User: The target is a type II toxin-antitoxin system RelE/ParE family toxin from Streptomycetaceae, and the binder is a nanobody. Residues are numbered sequentially along each chain.
Target sequence: MRYGVVVEELAVEVMAELPSDQARKEVLALIESVRMDPRAWPDVRDPGAWEEIREAFGRRCWIQYMPHAGAIEVREIGWAG
Starting binder, the first baseline: QVQLVESGGGLVQPGGSLRLSCAASGFIKLGTILGWFRQDPGKEREFVAALEVLSGDTAYADSVKGRFTISRDNAKNTLYLQMNNPKPEDTAVYYCARGDAPSISGFPGNVEYWGQGTQVTVSS

Predicted structure:
């Protein structure tokens, strides 16, 4: 199944503030890998939370996302490089 | 829901500057591209500039390269076109546009949403 990707506004802001085009490409590659297999990474929701939240890691970045029917929603993006 | 509202059009002298704004609402997706087109009466809309939101990639029509700059303020959900050194041939109605495409080069053929337009007139 092909998943769409929606990115929350605060995460879009992080994309714009990344230090280089290479950093943006690395985060986009991580997002693409999650789009291809949205449940490859474990559900990490807080105890008692209602909504599925997963965290995926690249070499120098991470994302938190929510899988939905037919889409993923990228909620947070981090850069460690 | 996507809404595009242009502002900032008006009269400008050759060699001056003008900045167009587009209040652009709606969720950002992988492949979301925002851009500007322009149109003279009786002619087809002409691509001016585009920005792919997540990558920051930009593209410009040859006629405006080096003079116009597209940018976006993410916090305000606003797309800009900075028009430096305008020429009389830049006179047109300018439209904000949005679409999804696999690459920025495909954007002119994949516009899904248009703004209402704002008139720019470059005096001679």
């Amino acid at each position: 199944m092909r998943y769409g990707v929606v990115v929350e506004e605060l995460a879009v802001e992080v994309m714009a503030e990344l230090p280089s085009d290479q950093a943006r490409k690395e985060v986009l590659a991580l997002i693409e890998s999650v789009r291809m297999d949205p449940r490859a990474w474990p559900d990490v929701r807080d105890p008692g939370a209602w909504e599925e939240i997963r965290e995926a890691f690249g070499r120098r970045c991470w994302i938190q996302y929510m899988p939905h029917a037919g889409a993923i929603e990228v909620r947070e993006i981090g850069w460690a490089g | 829901q996507v809404q595009l509202v242009e502002s900032g059009g008006g009269l400008v002298q050759p060699g001056g500057s003008l900045r167009l704004s587009c209040a652009a609402s709606g969720f950002i997706k992988l492949g979301t591209i925002l851009g500007w087109f322009r149109q003279d009466p009786g002619k087809e809309r002409e691509f001016v500039a585009a920005l792919e939101v997540l990558s920051g990639d930009t593209a410009y029509a040859d006629s405006v390269k080096g003079r116009f700059t597209i940018s976006r303020d993410n916090a305000k959900n606003t797309l800009y076109l900075q028009m430096n050194n305008p020429k009389p041939e830049d006179t047109a109605v300018y439209y904000c546009a949005r679409g999804d495409a696999p690459s920025i080069s495909g954007f002119p053929g994949n516009v899904e949403y248009w703004g209402q337009g704002t008139q720019v007139t470059v005096s001679s």
The structures and binding effects discussed here are all computed predictions; nothing has been measured.
The first candidate carries one substitution in CDR1, I to L at position 28. In the baseline, the binder's I28 pairs backbone to backbone with the target's V7, and its side chain rests against the target's V12. How does leucine do?

Model: It is predicted to destabilize the complex strongly, so the baseline stays. The model can't place L28 with confidence, so there are no new contacts to read. Leucine is as greasy and as large as isoleucine but branches differently, so side-chain shape probably matters here.

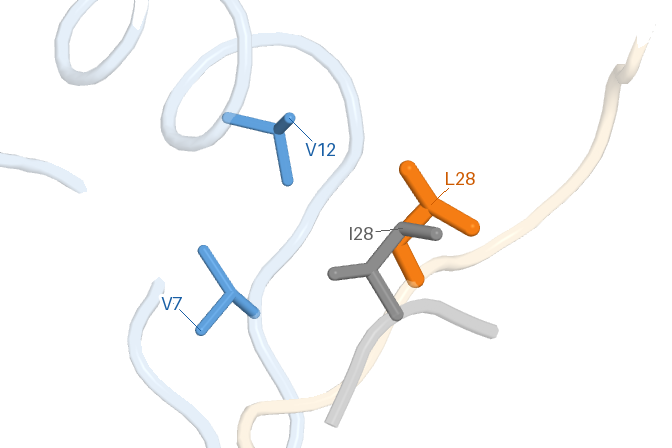
I to L at position 28 beside the target's V7 and V12, with the old side chain in gray, the new one in orange and the target's residues in blue. Dashes in these pictures mark polar contacts in a single prediction; the text goes by what most predictions agree on, which may be fewer bonds.

User: The next candidate pairs L to V at position 30 in CDR1 with S to G at position 105 in CDR3. L30 shares a backbone hydrogen bond with the target's V5 and also packs against it; S105 has no steady contact with the target. What changes?

Model: Practically nothing: predicted binding is neither strengthened nor weakened, and the baseline is kept. V30 retains both the backbone bond and the packing on V5, while G105 still touches nothing steadily. Valine is smaller than leucine but equally hydrophobic, which probably suffices against another valine.

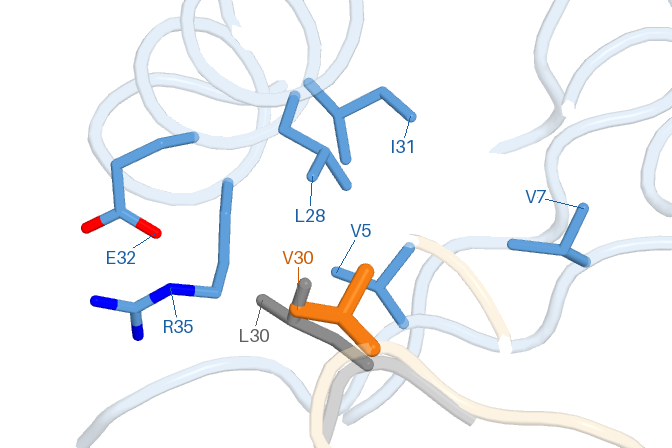
L to V at position 30, near the target's V5, V7, L28 and I31.

User: Now two larger aromatics together: L to Y at position 30, and L to W at position 54 in CDR2. L30 has the V5 contacts just described. L54 sits among four hydrophobic target residues, V7, V12, M15 and L28. Does the added bulk help?

Model: This candidate underperforms in silico by a wide margin, and the baseline stands. Neither new side chain gets a reliable placement. Both are much bulkier than leucine, so crowding is a plausible cause, but the pair can't show which substitution does the damage.

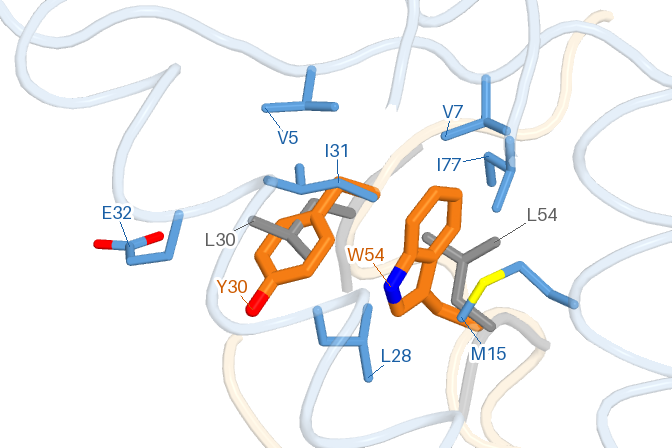
L to Y at position 30 and L to W at position 54, laid onto the baseline's pose near the target's V5, V7, M15 and L28.

User: Back to position 28, with I to F. The isoleucine being replaced has its backbone bond to V7 and its packing on V12. Can a flat aromatic ring take over?

Model: Binding is predicted to weaken greatly, and the baseline is not replaced. The modelled position of F28 is too uncertain to assign contacts. Phenylalanine keeps the hydrophobic character but is larger, so the likely problem is fit rather than polarity.

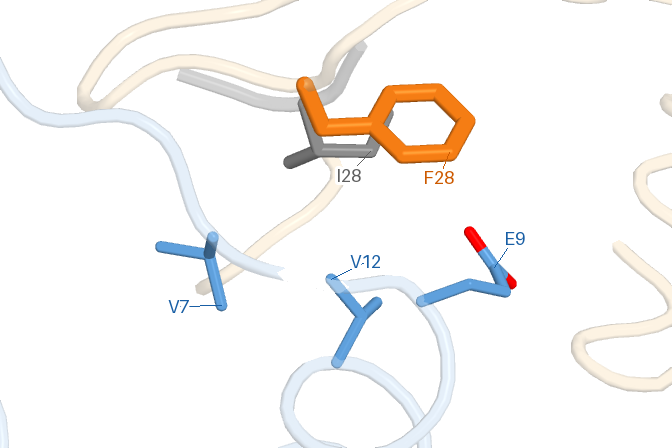
I to F at position 28, near the target's V7, E9 and V12.

User: Consider S to H at position 55 in CDR2. The backbone of S55 hydrogen-bonds to the target's R24, on a helix. What does histidine do to that?

Model: The complex is predicted to be strongly destabilized, so S55 remains in the baseline. No trustworthy contacts emerge for H55. Because the original bond comes from the binder's backbone, histidine could in principle keep it; its greater bulk may instead disturb how the loop sits.

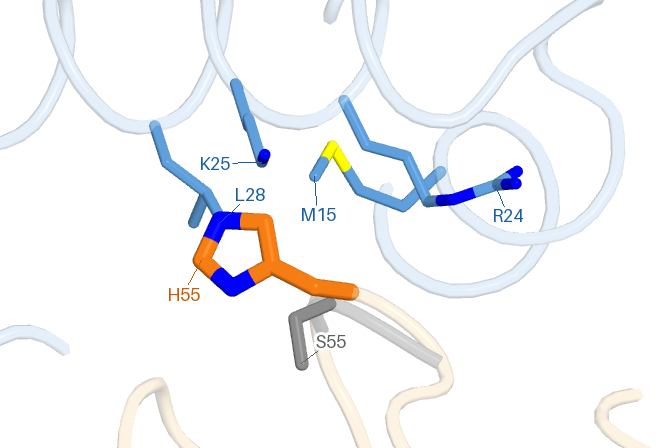
S to H at position 55, laid onto the baseline's pose near the target's M15, R24, K25 and L28.

User: What about I to A at position 28? That trims the side chain resting on V12, while the backbone partner is still V7.

Model: Alanine, too, is predicted to weaken binding by a large amount, and the baseline is unchanged. The model offers no dependable placement for A28. Its side chain is much smaller and has less hydrophobic surface to offer V12, which probably contributes.

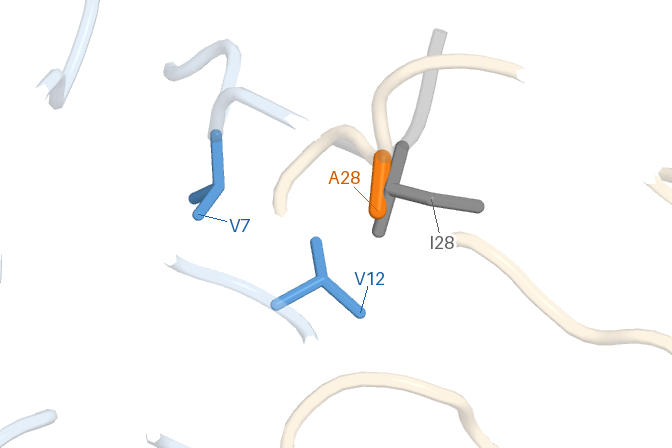
I to A at position 28, beside the target's V7 and V12.

User: One position along in CDR1, the substitution is K to Y at position 29. K29 only grazes the target's V5 and V6. Is tyrosine any different?

Model: Yes, it outperforms the baseline in silico, and the candidate with Y29 becomes the new baseline. Y29 now packs against V6. An aromatic ring probably suits a hydrophobic valine better than lysine's charged chain does.

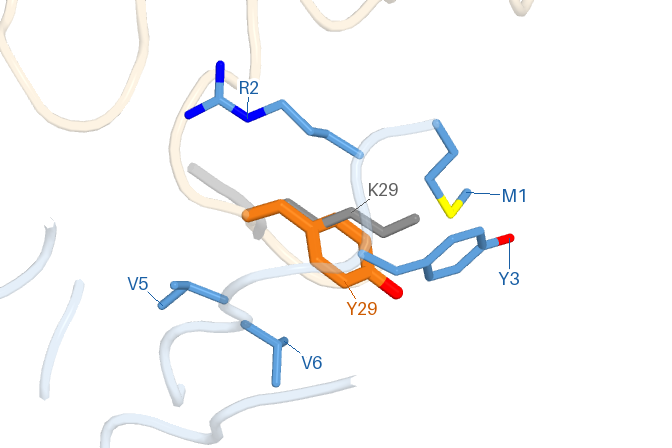
K to Y at position 29, near the target's V5 and V6.

User: With Y29 in place, take two CDR3 substitutions: A to T at position 101 and N to D at position 110. Neither original residue holds a steady contact with the target. Does the pair matter?

Model: It is predicted to destabilize the complex, so the baseline keeps A101 and N110. T101 and D110 make no steady contact either. The contacts therefore don't explain the loss, and the pair doesn't reveal which substitution is responsible.

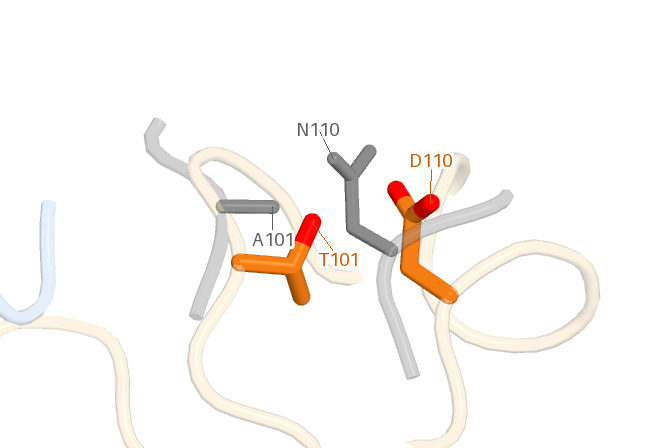
A to T at position 101 and N to D at position 110, with no target residue close enough to be drawn.

User: Here I to L at position 28 returns on the newer baseline, joined by G to E at position 31, also in CDR1. I28 still bonds to V7 and packs on V12; G31 has no steady target contact. How does this pair fare?

Model: Far below the baseline in predicted binding, so it isn't carried forward. Neither L28 nor E31 can be placed confidently. L28 alone had a similar result on the starting design, so it may account for much of the loss; the separate effect of E31 is unknown.

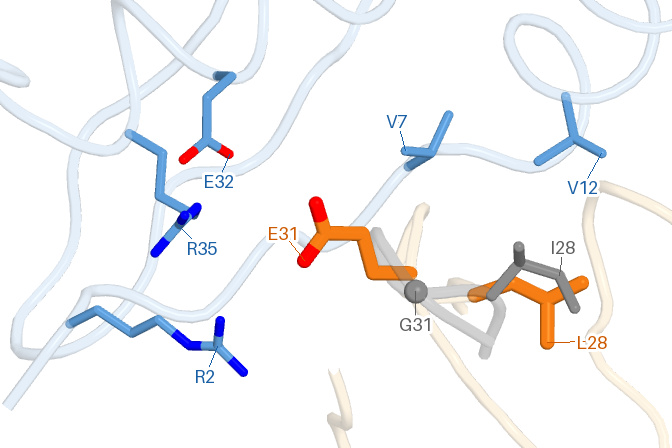
I to L at position 28 and G to E at position 31, near the target's R2, V7, V12 and E32.

User: Next is G to L at position 106 in CDR3, where the glycine has no steady contact with the target. Does a hydrophobic side chain find something to hold?

Model: It doesn't, and the candidate underperforms in silico, leaving the baseline as it was. L106 makes no steady target contact. The contact picture gives no reason for the decline.

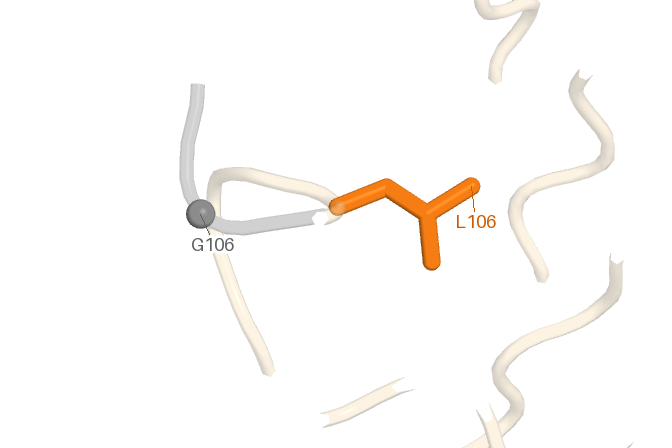
G to L at position 106, with the old binder laid onto the new pose and no target residue close enough to be drawn.

User: Suppose G to A at position 31 comes with L to G at position 54. G31 touches nothing steadily, whereas L54 packs on V7, V12, M15 and L28. What follows?

Model: A large predicted loss of binding, and the baseline holds. The model places neither A31 nor G54 reliably. Glycine has no side chain to fill L54's hydrophobic site, a likely contributor, though the two substitutions aren't separated.

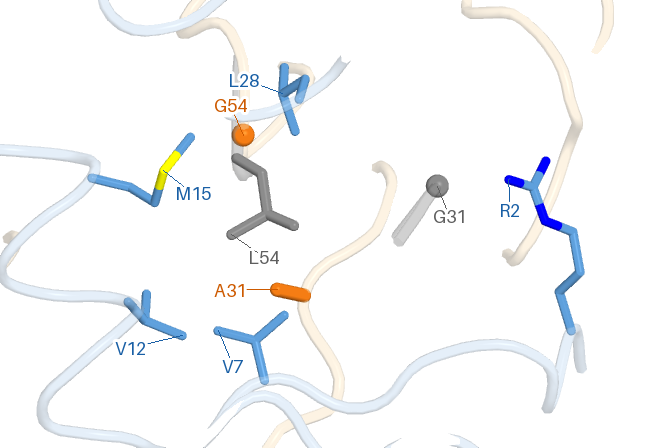
G to A at position 31 and L to G at position 54, laid onto the baseline's pose near the target's V7, V12, M15 and L28.

User: This candidate combines I to E at position 28 with L to V at position 54. The originals are the V7 and V12 partner in CDR1 and the four-residue hydrophobic contact in CDR2. Where do the new residues go?

Model: To a different part of the target, in a pose that is predicted to weaken binding; the baseline stays. E28 packs on the target's R59 and R60 and forms a salt bridge with R59, while V54 packs on F57. Glutamate's negative charge suits arginine, but this gain evidently doesn't make up for the original arrangement. Neither substitution can be blamed alone.

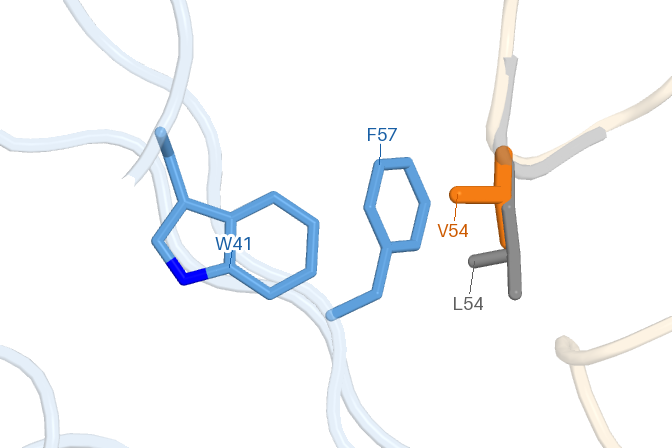
L to V at position 54 near the target's W41 and F57, with the old binder laid onto the new pose.

User: Now I to A at position 28 is paired with P to N at position 102 in CDR3. I28 has its usual V7 and V12 contacts, and P102 makes only slight contact with the target's R2. What is the effect?

Model: The complex is predicted to be much less stable, and the baseline is retained. Positions 28 and 102 both lack a confident placement. A28 was also strongly unfavorable by itself on the starting design, so the part played by N102 remains unclear.

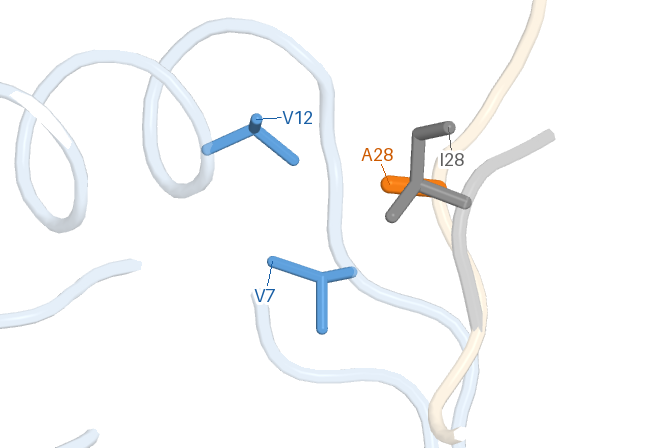
I to A at position 28, near the target's V7 and V12.

User: Position 54 is then changed singly, L to F. The leucine packs against V7, V12, M15 and L28. Would an aromatic ring serve as well?

Model: Phenylalanine is predicted to weaken binding severely, so L54 stays in the baseline. Its contacts can't be assigned with confidence. Since it is hydrophobic like leucine, its larger, rigid ring is the likelier difficulty.

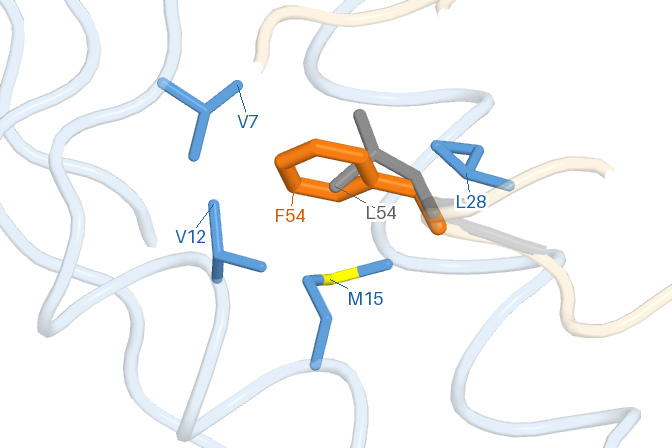
L to F at position 54, laid onto the baseline's pose near the target's V7, V12, M15 and L28.

User: What if both CDR2 neighbors change, L to R at position 54 and S to Y at position 55? They replace the hydrophobic packing of L54 and the backbone hydrogen bond from S55 to R24.

Model: The pair is far worse than the baseline in predicted binding and isn't adopted. Neither R54 nor Y55 has a dependable pose. A positive charge is a poor match for the hydrophobic residues around L54, and the target's R24 is positive too, but the individual contributions can't be separated.

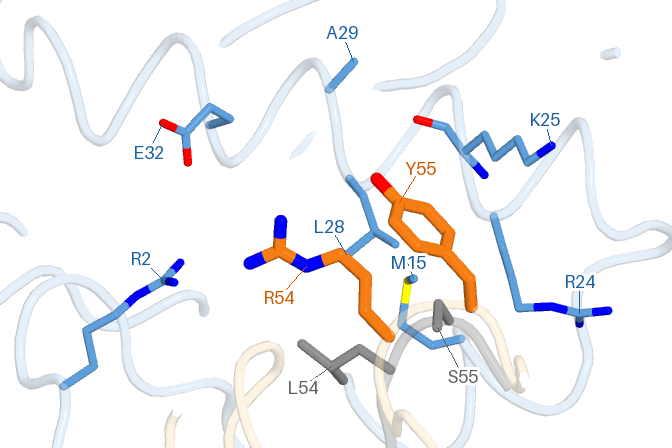
L to R at position 54 and S to Y at position 55, laid onto the baseline's pose near the target's M15, R24, K25 and L28.

User: Further along CDR2 come G to L at position 56 and D to N at position 57. Neither G56 nor D57 has a steady contact with the target. Does this pair alter the interface?

Model: It does, and it is predicted to stabilize the complex by a large margin, so L56 and N57 join Y29 in the new baseline. L56 now packs on the target's R24, while N57 still has no steady contact. Leucine supplies a side chain that glycine lacks, which probably helps, but any share due to N57 is untested.

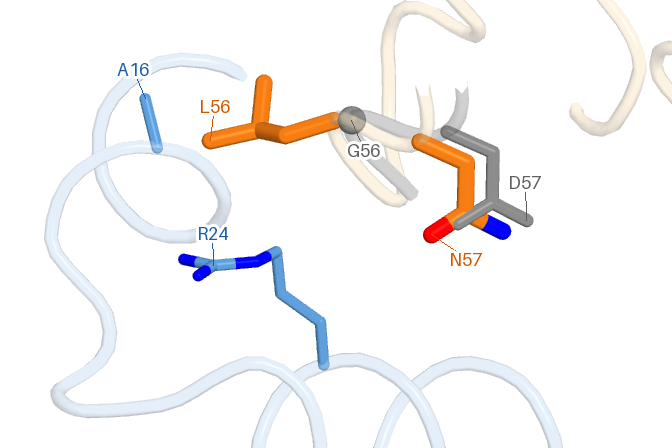
G to L at position 56 and D to N at position 57, near the target's A16 and R24.

User: On this baseline, two CDR3 substitutions are made: S to R at position 105 and G to L at position 106. Both original residues lack steady target contacts. Is there an effect?

Model: No appreciable one: predicted binding stays level, and the baseline is kept. R105 and L106 also make no steady contact, which fits the flat result.

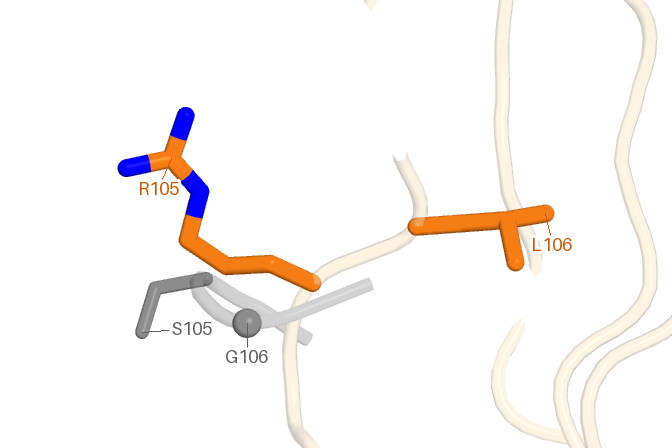
S to R at position 105 and G to L at position 106, with no target residue close enough to be drawn.

User: And S to R at position 105 together with N to D at position 110? These CDR3 residues, too, start without steady target contacts.

Model: This candidate performs about the same as the baseline in silico and doesn't replace it. R105 and D110 remain without steady contacts. Elsewhere, the binder's framework residue N77 gains a hydrogen bond to the target's E9, with no clear predicted benefit.

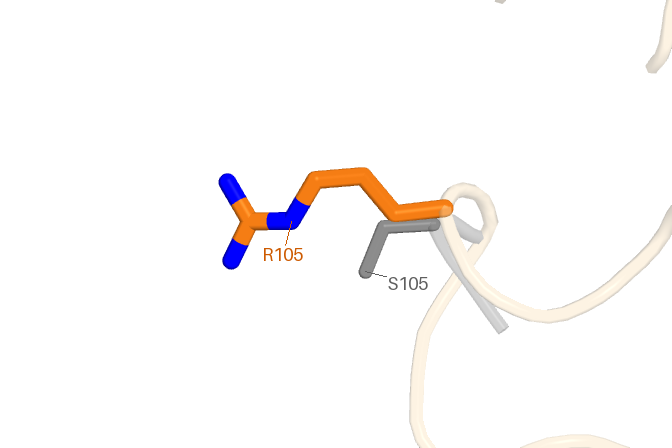
S to R at position 105, with no target residue close enough to be drawn.

User: Which design is best overall, and what does its interface look like?

Model: The best is the baseline carrying Y29, L56 and N57, which is predicted to bind far more strongly than the starting design. Confidence in its modelled interface is only moderate.
Final binder: QVQLVESGGGLVQPGGSLRLSCAASGFIYLGTILGWFRQDPGKEREFVAALEVLSLNTAYADSVKGRFTISRDNAKNTLYLQMNNPKPEDTAVYYCARGDAPSISGFPGNVEYWGQGTQVTVSS
Besides the contacts already described, its unchanged D100 in CDR3 forms a salt bridge with the target's R2, and L30 also packs on the target's I31.

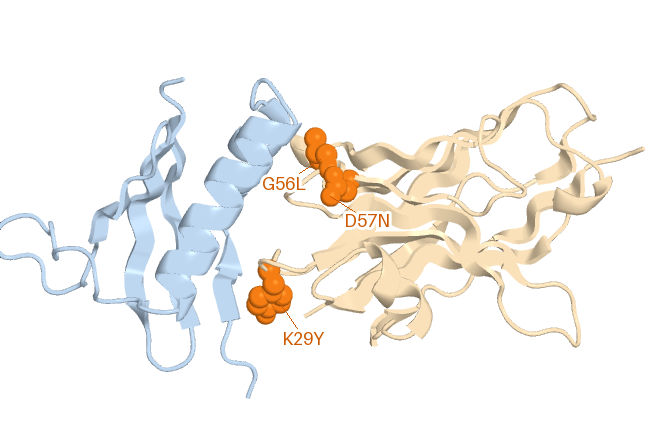
The whole final complex, with the target in pale blue, the binder in pale orange and the side chains that differ from the start as orange spheres.

User: So what does this target want from a binder?

Model: The predictions favor a hydrophobic CDR1 and CDR2 surface against the target's valine-rich strand and neighboring helices. Position 28 wants isoleucine: leucine, phenylalanine and alanine each do far worse alone, and glutamate, tested only alongside V54, comes with a shifted, weaker pose. Position 30 needs a modest hydrophobic residue; leucine and valine look interchangeable, while tyrosine was tried only with W54. At position 29, an aromatic tyrosine is preferred to lysine.

In CDR2, leucine is favored at position 54. Phenylalanine alone is strongly unfavorable, and tryptophan, glycine, valine and arginine all appear in losing pairs, so their separate effects are less certain. Small S55 is best kept, since histidine alone costs a lot. Leucine at position 56 is promising for its packing on R24, though it was tested only with N57.

CDR3 is harder to read. D100 offers a negative charge to the target's R2, which is worth preserving. Substitutions at positions 101, 105, 106 and 110 gain no steady contacts, and their outcomes range from neutral to worse, so the predictions give little reason to change them. Above all, they advise against swapping I28 or L54 merely for another hydrophobic residue: size and shape seem to count as much as greasiness.